# Mutating a nanobody against an anti-anti-sigma factor

The target was an anti-anti-sigma factor from Gammaproteobacteria, and the binder was a nanobody, numbered here sequentially along its chain.

Target sequence: MSVSHEYDKERDCLTLRLEDGFDFSIHRAFRDAYARQDFEPRSYVVDTGSTERIDSSALGMLMLLCERARAHQASIHLVNCSPALRNILRVAGFEKQITIN

Starting nanobody: QVQLQESGGGLVQPGGSLRLSCAASGRIFNILLMSWFRQAPGKEREFVATAIGDGSITFYADSVQGRFTVSRDNAKNTVYLQMNSLKPEDTAVYYCAIVNLDIGGEPPSYWGQGTQVTVSS

This is the structural model for those sequences.
């Protein structure tokens, strides 16, 4: 399984950890981790530390998470983001919607 | 090397429309995304819109949502920005930017020279 997730009930925070890469192969697992009908955490953390590559589907997945978070006013944080990935996200316009640590 | 050439800027009245184009040429392998930024006098460059992959995934700044449409033609390595219902606040130099997925993993450094859009009565 290429995506793991954990929910911190006290902080109301869902963490998604990318284990093998950030590409199309993980899109179902990524979506299933947050797309439950009654699940609206206050914050999301996406840990990209194991990510060695990114493609257009990965950016699409991130955009869909942003749209969901915006719909219930949740925050999104990316952690362990490489300098190259950070620059890609800036050019794609994500920095206004995502806090990149 | 990759070169970007914007075109389609000009002077237009409020409420008018313009269509910008930006063609990429040179050493192109896989353009992950094509974006538009703008810079008004005395302000920092700000994001406007992006088209990702085949162009079916798009993202817009809140200030232009519903008025601007980004699209791309991957056969021509060209991105377009259709700007409708233009306002004086849209006056800026518009820049095209791309991320070209190359072996090396370098940050995107490919930016156009810009095209002026002026909205005034």
């Amino acid at each position: 399984m290429s995506v793991s997730h954990e929910y911190d009930k006290e902080r109301d925070c869902l963490t998604l950890r990318l284990e093998d890469g950030f590409d199309f192969s993980i899109h179902r697992a990524f979506r299933d981790a947050y797309a439950r009908q009654d699940f609206e955490p206050r914050s999301y953390v996406v840990d990209t530390g194991s990510t060695e590559r990114i493609d257009s589907s990965a950016l699409g997945m991130l955009m869909l998470l942003c749209e969901r978070a915006r719909a219930h006013q949740a925050s999104i944080h990316l952690v362990n983001c490489s300098p190259a990935l950070r620059n890609i996200l800036r050019v794609a316009g994500f920095e206004k919607q995502i806090t990149i640590n | 090397q990759v070169q970007l050439q914007e075109s389609g800027g000009g002077l237009v009245q409020p409420g008018g429309s313009l269509r910008l184009s930006c063609a990429a040429s040179g050493r192109i392998f896989n353009i992950l995304l094509m974006s538009w930024f703008r810079q008004a006098p005395g302000k920092e460059r700000e994001f406007v819109a992006t088209a990702i992959g085949d162009g079916s995934i798009t993202f817009y700044a809140d200030s232009v949502q519903g008025r601007f449409t980004v699209s791309r033609d991957n056969a021509k390595n060209t991105v377009y920005l259709q700007m409708n219902s233009l306002k004086p606040e849209d006056t800026a130099v518009y820049y095209c930017a791309i991320v070209n997925l190359d072996i090396g993993g370098e940050p995107p450094s490919y930016w156009g020279q810009g095209t002026q859009v002026t909205v005034s009565s």

All structures and outcomes described here are unverified predictions from computation, not measurements.

The starting nanobody lay across a largely nonpolar, helical face of the target. Its Leu32 (CDR1) and Ile52, Ile57 and Phe59 (CDR2) covered the stretch from target Asp55 to Met63, with Phe59 also reaching Gly93 and Gln97. Nanobody Leu33, Ser35, Phe37, Phe47, Thr50 and Val99 gathered around target Val91 and Ala92, where Ser35 hydrogen-bonded to the Val91 backbone. Each mutant was made from the best design so far, called the parent, and compared with it.

## T50I/P108D

The predicted outcome of T50I/P108D was a large loss of binding. Nanobody Thr50 had rested against target Ala92, while Pro108 in CDR3 only grazed target Asn87 and Ile88. The mutant could not be placed reliably. Crowding at Ala92 or a charge near Ile88 might have been responsible, but the two mutations could not be separated.

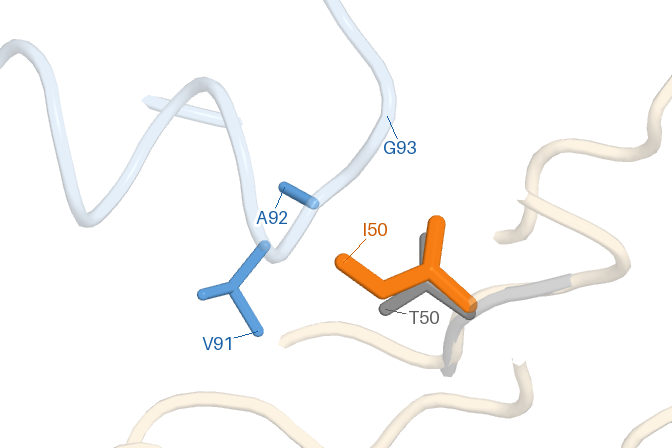
T50I overlaid on the parent's pose near target Val91, Ala92 and Gly93, with the old side chain gray, the new one orange and target residues blue. Throughout, dashed lines are the polar contacts of just the one model drawn; the text counts only contacts that most of the models share.

## P108L

In the presence of P108L, predicted binding appeared unaffected. Leucine made no lasting contact with the target, so the proline's marginal contacts seemed dispensable. The starting design remained the parent.

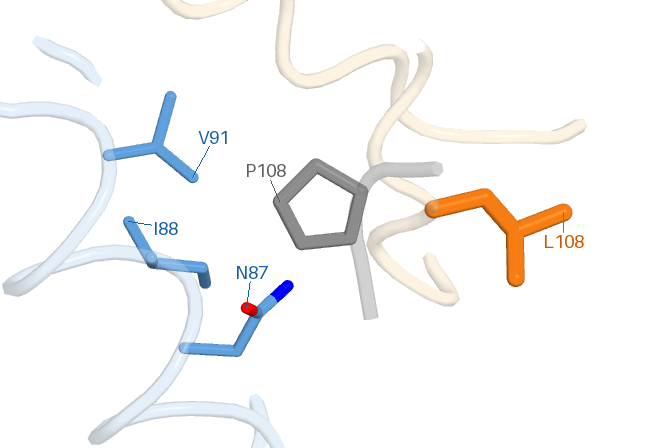
P108L beside target Asn87, Ile88 and Val91.

## F59W

The F59W mutant's modelled affinity was higher than the parent's. Tryptophan retained the contacts with target Met63 and Gln97, added Cys66 and Phe94, and hydrogen-bonded to the Gly93 backbone. Its larger ring probably covered more of this nonpolar patch, while offering an NH donor that phenylalanine lacks. Nanobody Glu106 also came to rest on target Ala84. F59W was carried forward.

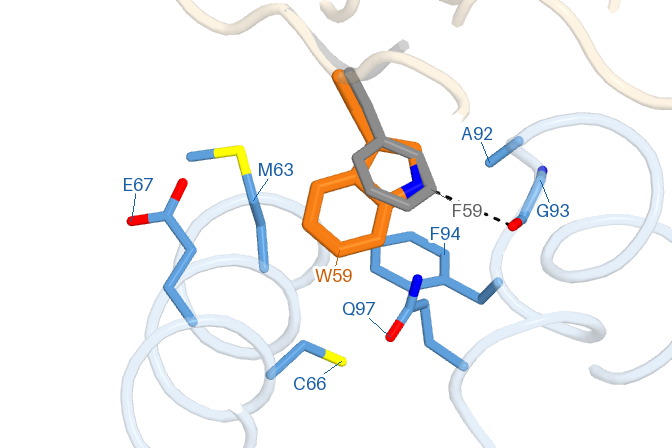
F59W with target Met63, Cys66, Gly93, Phe94 and Gln97.

## W59I/S109T

Predicted binding by W59I/S109T resembled that of the parent. Isoleucine kept only target Met63 and Phe94, while Thr109 in CDR3 preserved serine's hydrogen bond to target Asn87 and added contact with Val91. Elsewhere, nanobody Leu33 reached Ile88, but Ser35 and Ile57 lost some packing, and the salt bridge from nanobody Asp62 to target Arg70 disappeared. Gains and losses may have cancelled, and neither mutation was kept.

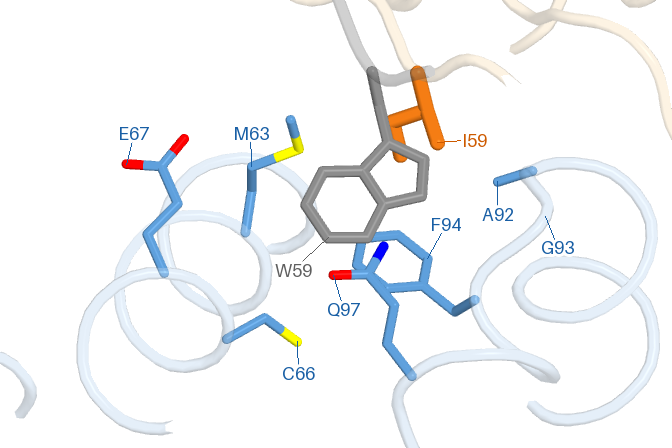
W59I with target Met63, Cys66, Phe94 and Gln97.

## G53Q

Taken alone, G53Q was expected to bind less tightly than the parent. Gly53 in CDR2 had scarcely met target Ser56, whereas glutamine packed against it and formed a hydrogen bond. These added contacts did not explain the loss. The loop may have needed a backbone shape that glycine adopts more easily.

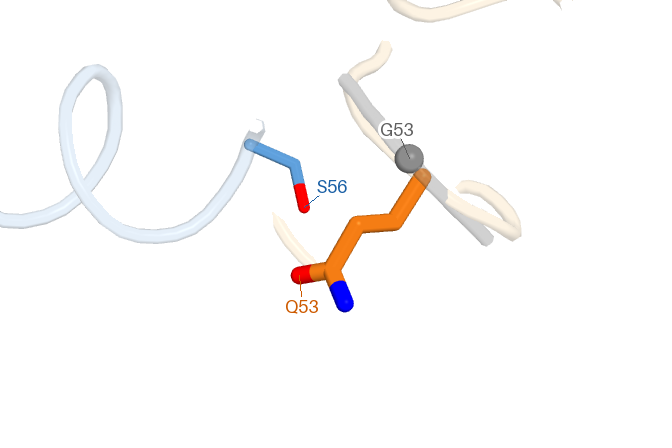
G53Q beside target Ser56.

## A97V/E106D

The modelled grip of A97V/E106D was no tighter or looser than before. In CDR3, valine turned a glancing contact with target Val91 into proper packing, while the shorter Asp106 fell out of reach of Ala84. Nanobody Ile57 also left target Gly60. The exchange brought no apparent advantage and was not retained.

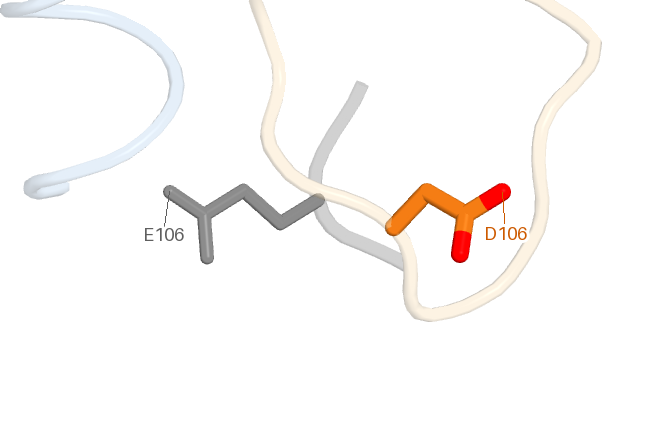
E106D, with the parent overlaid on the mutant's pose and no target residue near enough to draw.

## L32G

The computed outcome of L32G was a loss of binding. Leucine had covered target Asp55, Ser56 and Leu59, but glycine merely brushed Ser56. Nanobody Leu101 picked up Asp55, while Val99 lost Ile88. Removing the side chain probably left a gap over target Leu59 that this rearrangement could not fill.

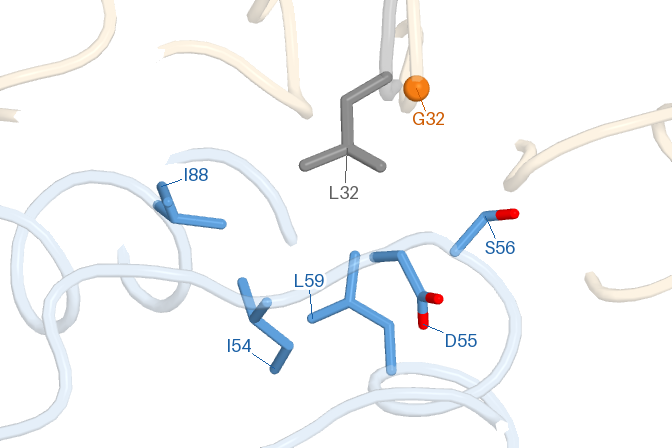
L32G with target Asp55, Ser56, Leu59 and Ile88.

## L33I/W59M

With L33I/W59M, predicted binding appeared enhanced. Nanobody Leu33 had touched target Val91 and Ala92. Isoleucine, which branches closer to the backbone, kept both and added Leu59 and Ile88, linking the nonpolar surfaces of two helices. Met59 held Met63 and Phe94 but gave up tryptophan's other contacts, including its hydrogen bond. The wider reach of Ile33 was a plausible source of the gain, though neither mutation was tested alone. Both passed into the new parent.

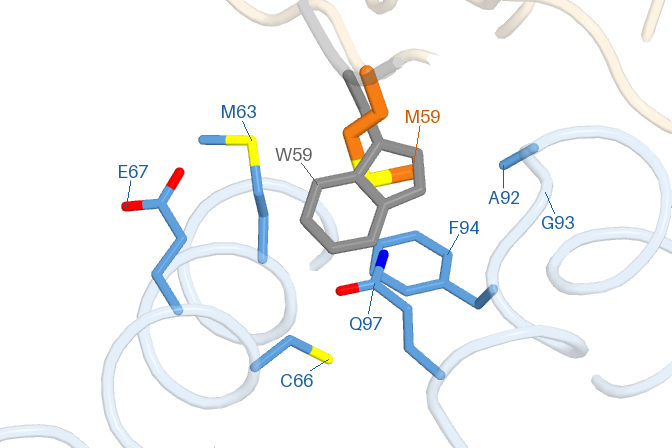
W59M with target Met63, Cys66, Phe94 and Gln97.

## G53F/E106Q

The predicted affinity of G53F/E106Q was far lower than the parent's. Gln106 rested on target Ala84 as glutamate had. Phe53 packed against target Ser56, but nanobody Leu32 lost Asp55, Ile52 lost Ser56 and Ile57 lost Gly60. The ring may have pushed its neighbors away. That would agree with G53Q in favoring glycine here, although E106Q could also have contributed.

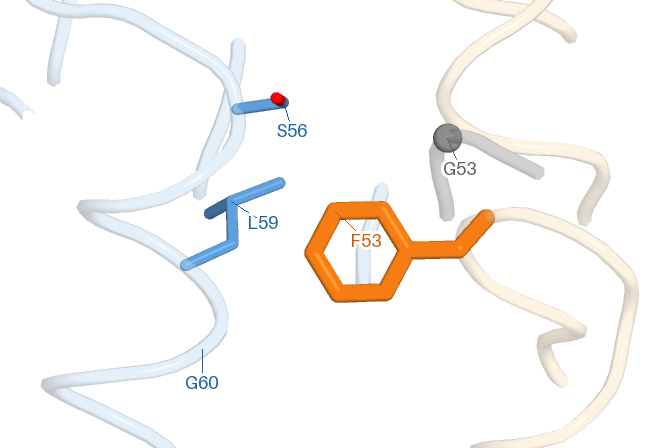
G53F with target Ser56, Leu59 and Gly60.

## S35L

Computed binding by S35L trailed far behind that of the parent. Nanobody Ser35 had both packed against target Val91 and hydrogen-bonded to its backbone, and the mutant found no dependable binding position. Leucine cannot make that bond and was probably too bulky for the space.

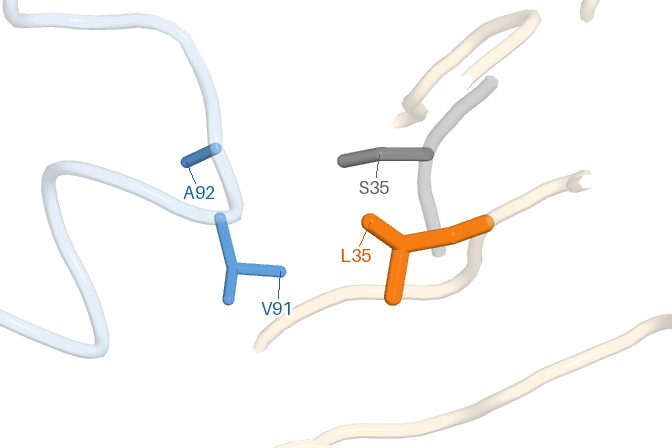
S35L beside target Val91 and Ala92.

## S35E

On its own, S35E was expected to bind far less tightly than the parent. Again the model gave no trustworthy placement. Glutamate is polar, but its carboxylate cannot donate a hydrogen bond to a backbone carbonyl, and burying a charge beside target Val91 would be costly. Together, the two substitutions suggested a need for a small hydrogen-bond donor.

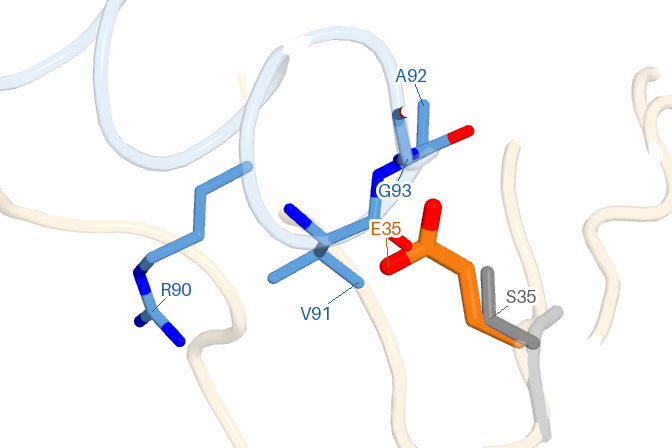
S35E overlaid on the parent's pose near target Arg90, Val91, Ala92 and Gly93.

## L32Y/I33M

The predicted grip of L32Y/I33M was much looser than before. The two original CDR1 side chains had jointly spanned target Asp55, Ser56, Leu59, Ile88, Val91 and Ala92. With a broad ring and a long, flexible chain in their places, the position of the nanobody became uncertain. Either mutation could have spoiled a close fit.

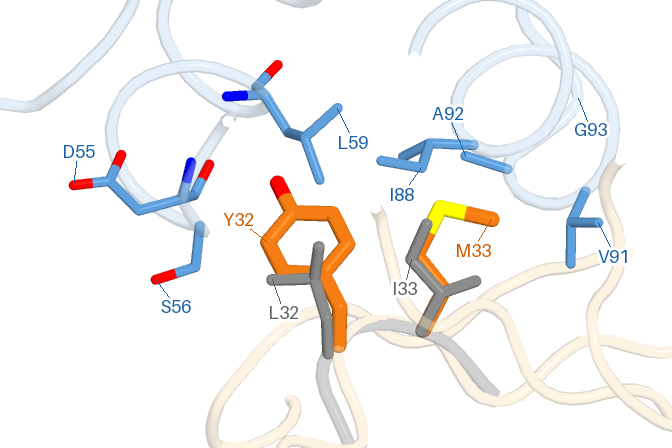
L32Y/I33M overlaid on the parent's pose near target Ser56, Leu59, Ile88 and Val91.

## M59F/I98T

The modelled outcome of M59F/I98T was a large drop in binding. Phe59 kept target Met63 but traded Phe94 for Gln97. Thr98 in CDR3, like isoleucine, hardly touched target Val91. Nevertheless, CDR3 contacts shifted: Ser109 lost its hydrogen bond to target Asn87, the Pro107 backbone gained one, and Leu101 met Ile88. Thr98 may therefore have acted through the shape of the loop.

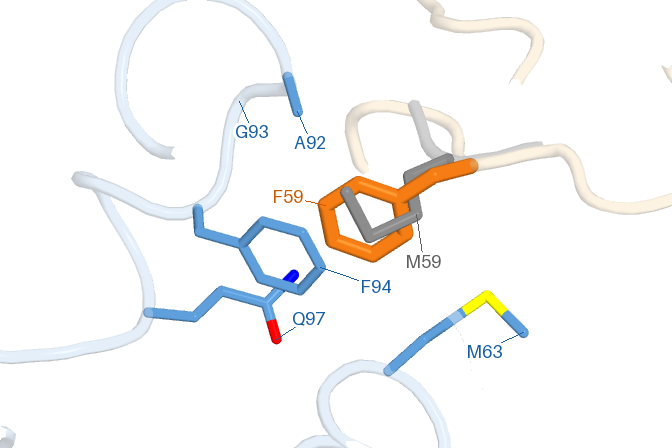
M59F, in the double mutant, with target Met63, Phe94 and Gln97.

## M59F

In the presence of M59F alone, predicted binding appeared diminished. Phenylalanine lay against target Gly93 and Gln97 instead of Met63 and Phe94. Tryptophan, isoleucine and methionine had all reached Phe94, whereas phenylalanine never did, suggesting that this contact mattered more than having an aromatic ring. The steeper loss in the double mutant implied an additional cost from I98T.

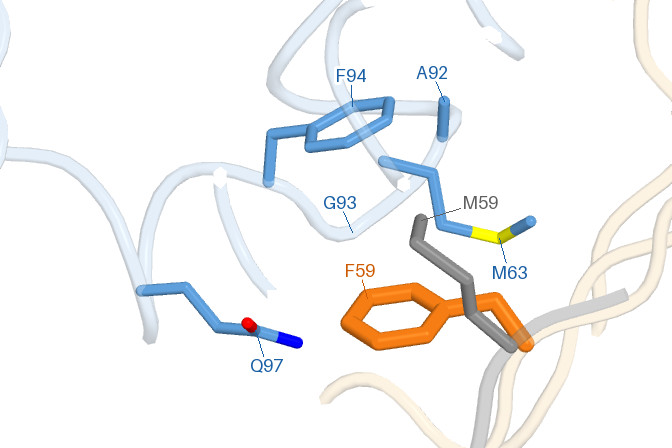
M59F with target Met63, Gly93, Phe94 and Gln97.

## I57V/P107G

The computed affinity of I57V/P107G was about the same as the parent's. Valine still packed against target Gly60 and Met63, so the extra carbon of isoleucine seemed unnecessary. Gly107 in CDR3 only skimmed target Asn87 and Ile88, where proline had packed on Ile88. Both mutations appeared tolerated, but neither was kept.

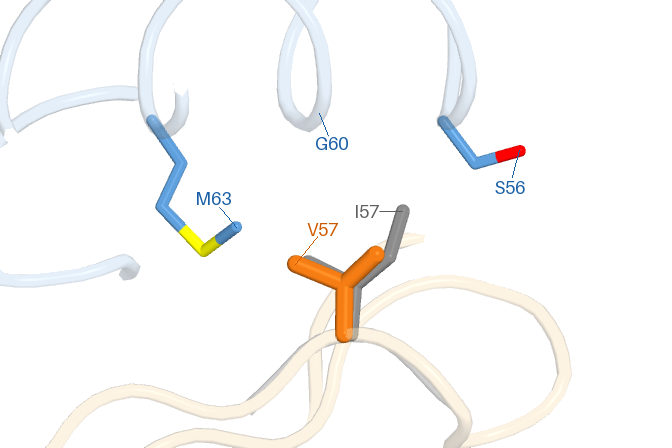
I57V with target Ser56, Gly60 and Met63.

## I52L

Predicted binding by I52L fell far short of the parent's. Leucine kept target Leu59 but lost Ser56, and nanobody Ile57 slipped off target Gly60. Because leucine and isoleucine are isomers, the likely cause was shape: branching next to the backbone may have seated CDR2 against the helix.

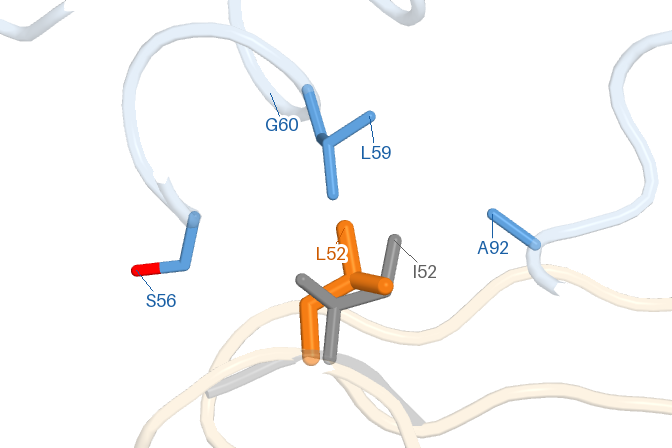
I52L with target Ser56, Leu59, Gly60 and Ala92.

## The best design and what the target favors

The best design was the parent produced by L33I/W59M, differing from the start by L33I/F59M. It was predicted to bind far better than the starting nanobody, with moderate confidence in the modelled interface.

Final sequence: QVQLQESGGGLVQPGGSLRLSCAASGRIFNILIMSWFRQAPGKEREFVATAIGDGSITMYADSVQGRFTVSRDNAKNTVYLQMNSLKPEDTAVYYCAIVNLDIGGEPPSYWGQGTQVTVSS

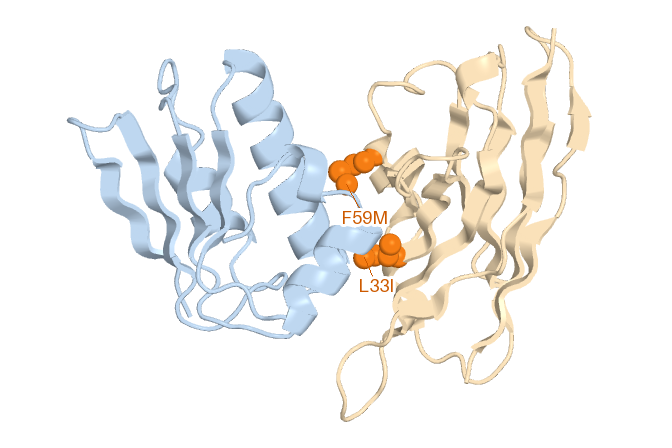
The whole final complex, with the target pale blue, the nanobody pale orange and the side chains that differ from the start as orange spheres.

The predictions favored closely fitted nonpolar side chains over the target's helices. On the nanobody, these were leucine at 32 over target Leu59, isoleucine at 33 between target Leu59 and Ile88, Val91 and Ala92, and isoleucine at 52 against target Ser56 and Leu59. Position 59 did best with a side chain reaching both target Met63 and Phe94, as methionine did, while isoleucine or valine served at 57. Small, polar Ser35 was favored for bonding to the target Val91 backbone, amid packing from nanobody Phe37, Phe47, Thr50 and Val99. At the rim, nanobody Asp62 paired with target Arg70 and Ser109 with target Asn87, and positions 106 to 108 tolerated some substitutions.

The predictions argued against bulk or charge at nanobody position 35, large side chains in place of Gly53, removal of the Leu32 side chain, leucine at 52 and phenylalanine at 59. T50I/P108D and L32Y/I33M were also disfavored as pairs, as was I98T alongside M59F. Throughout, the shape and placement of a side chain appeared to matter more than simply adding contacts.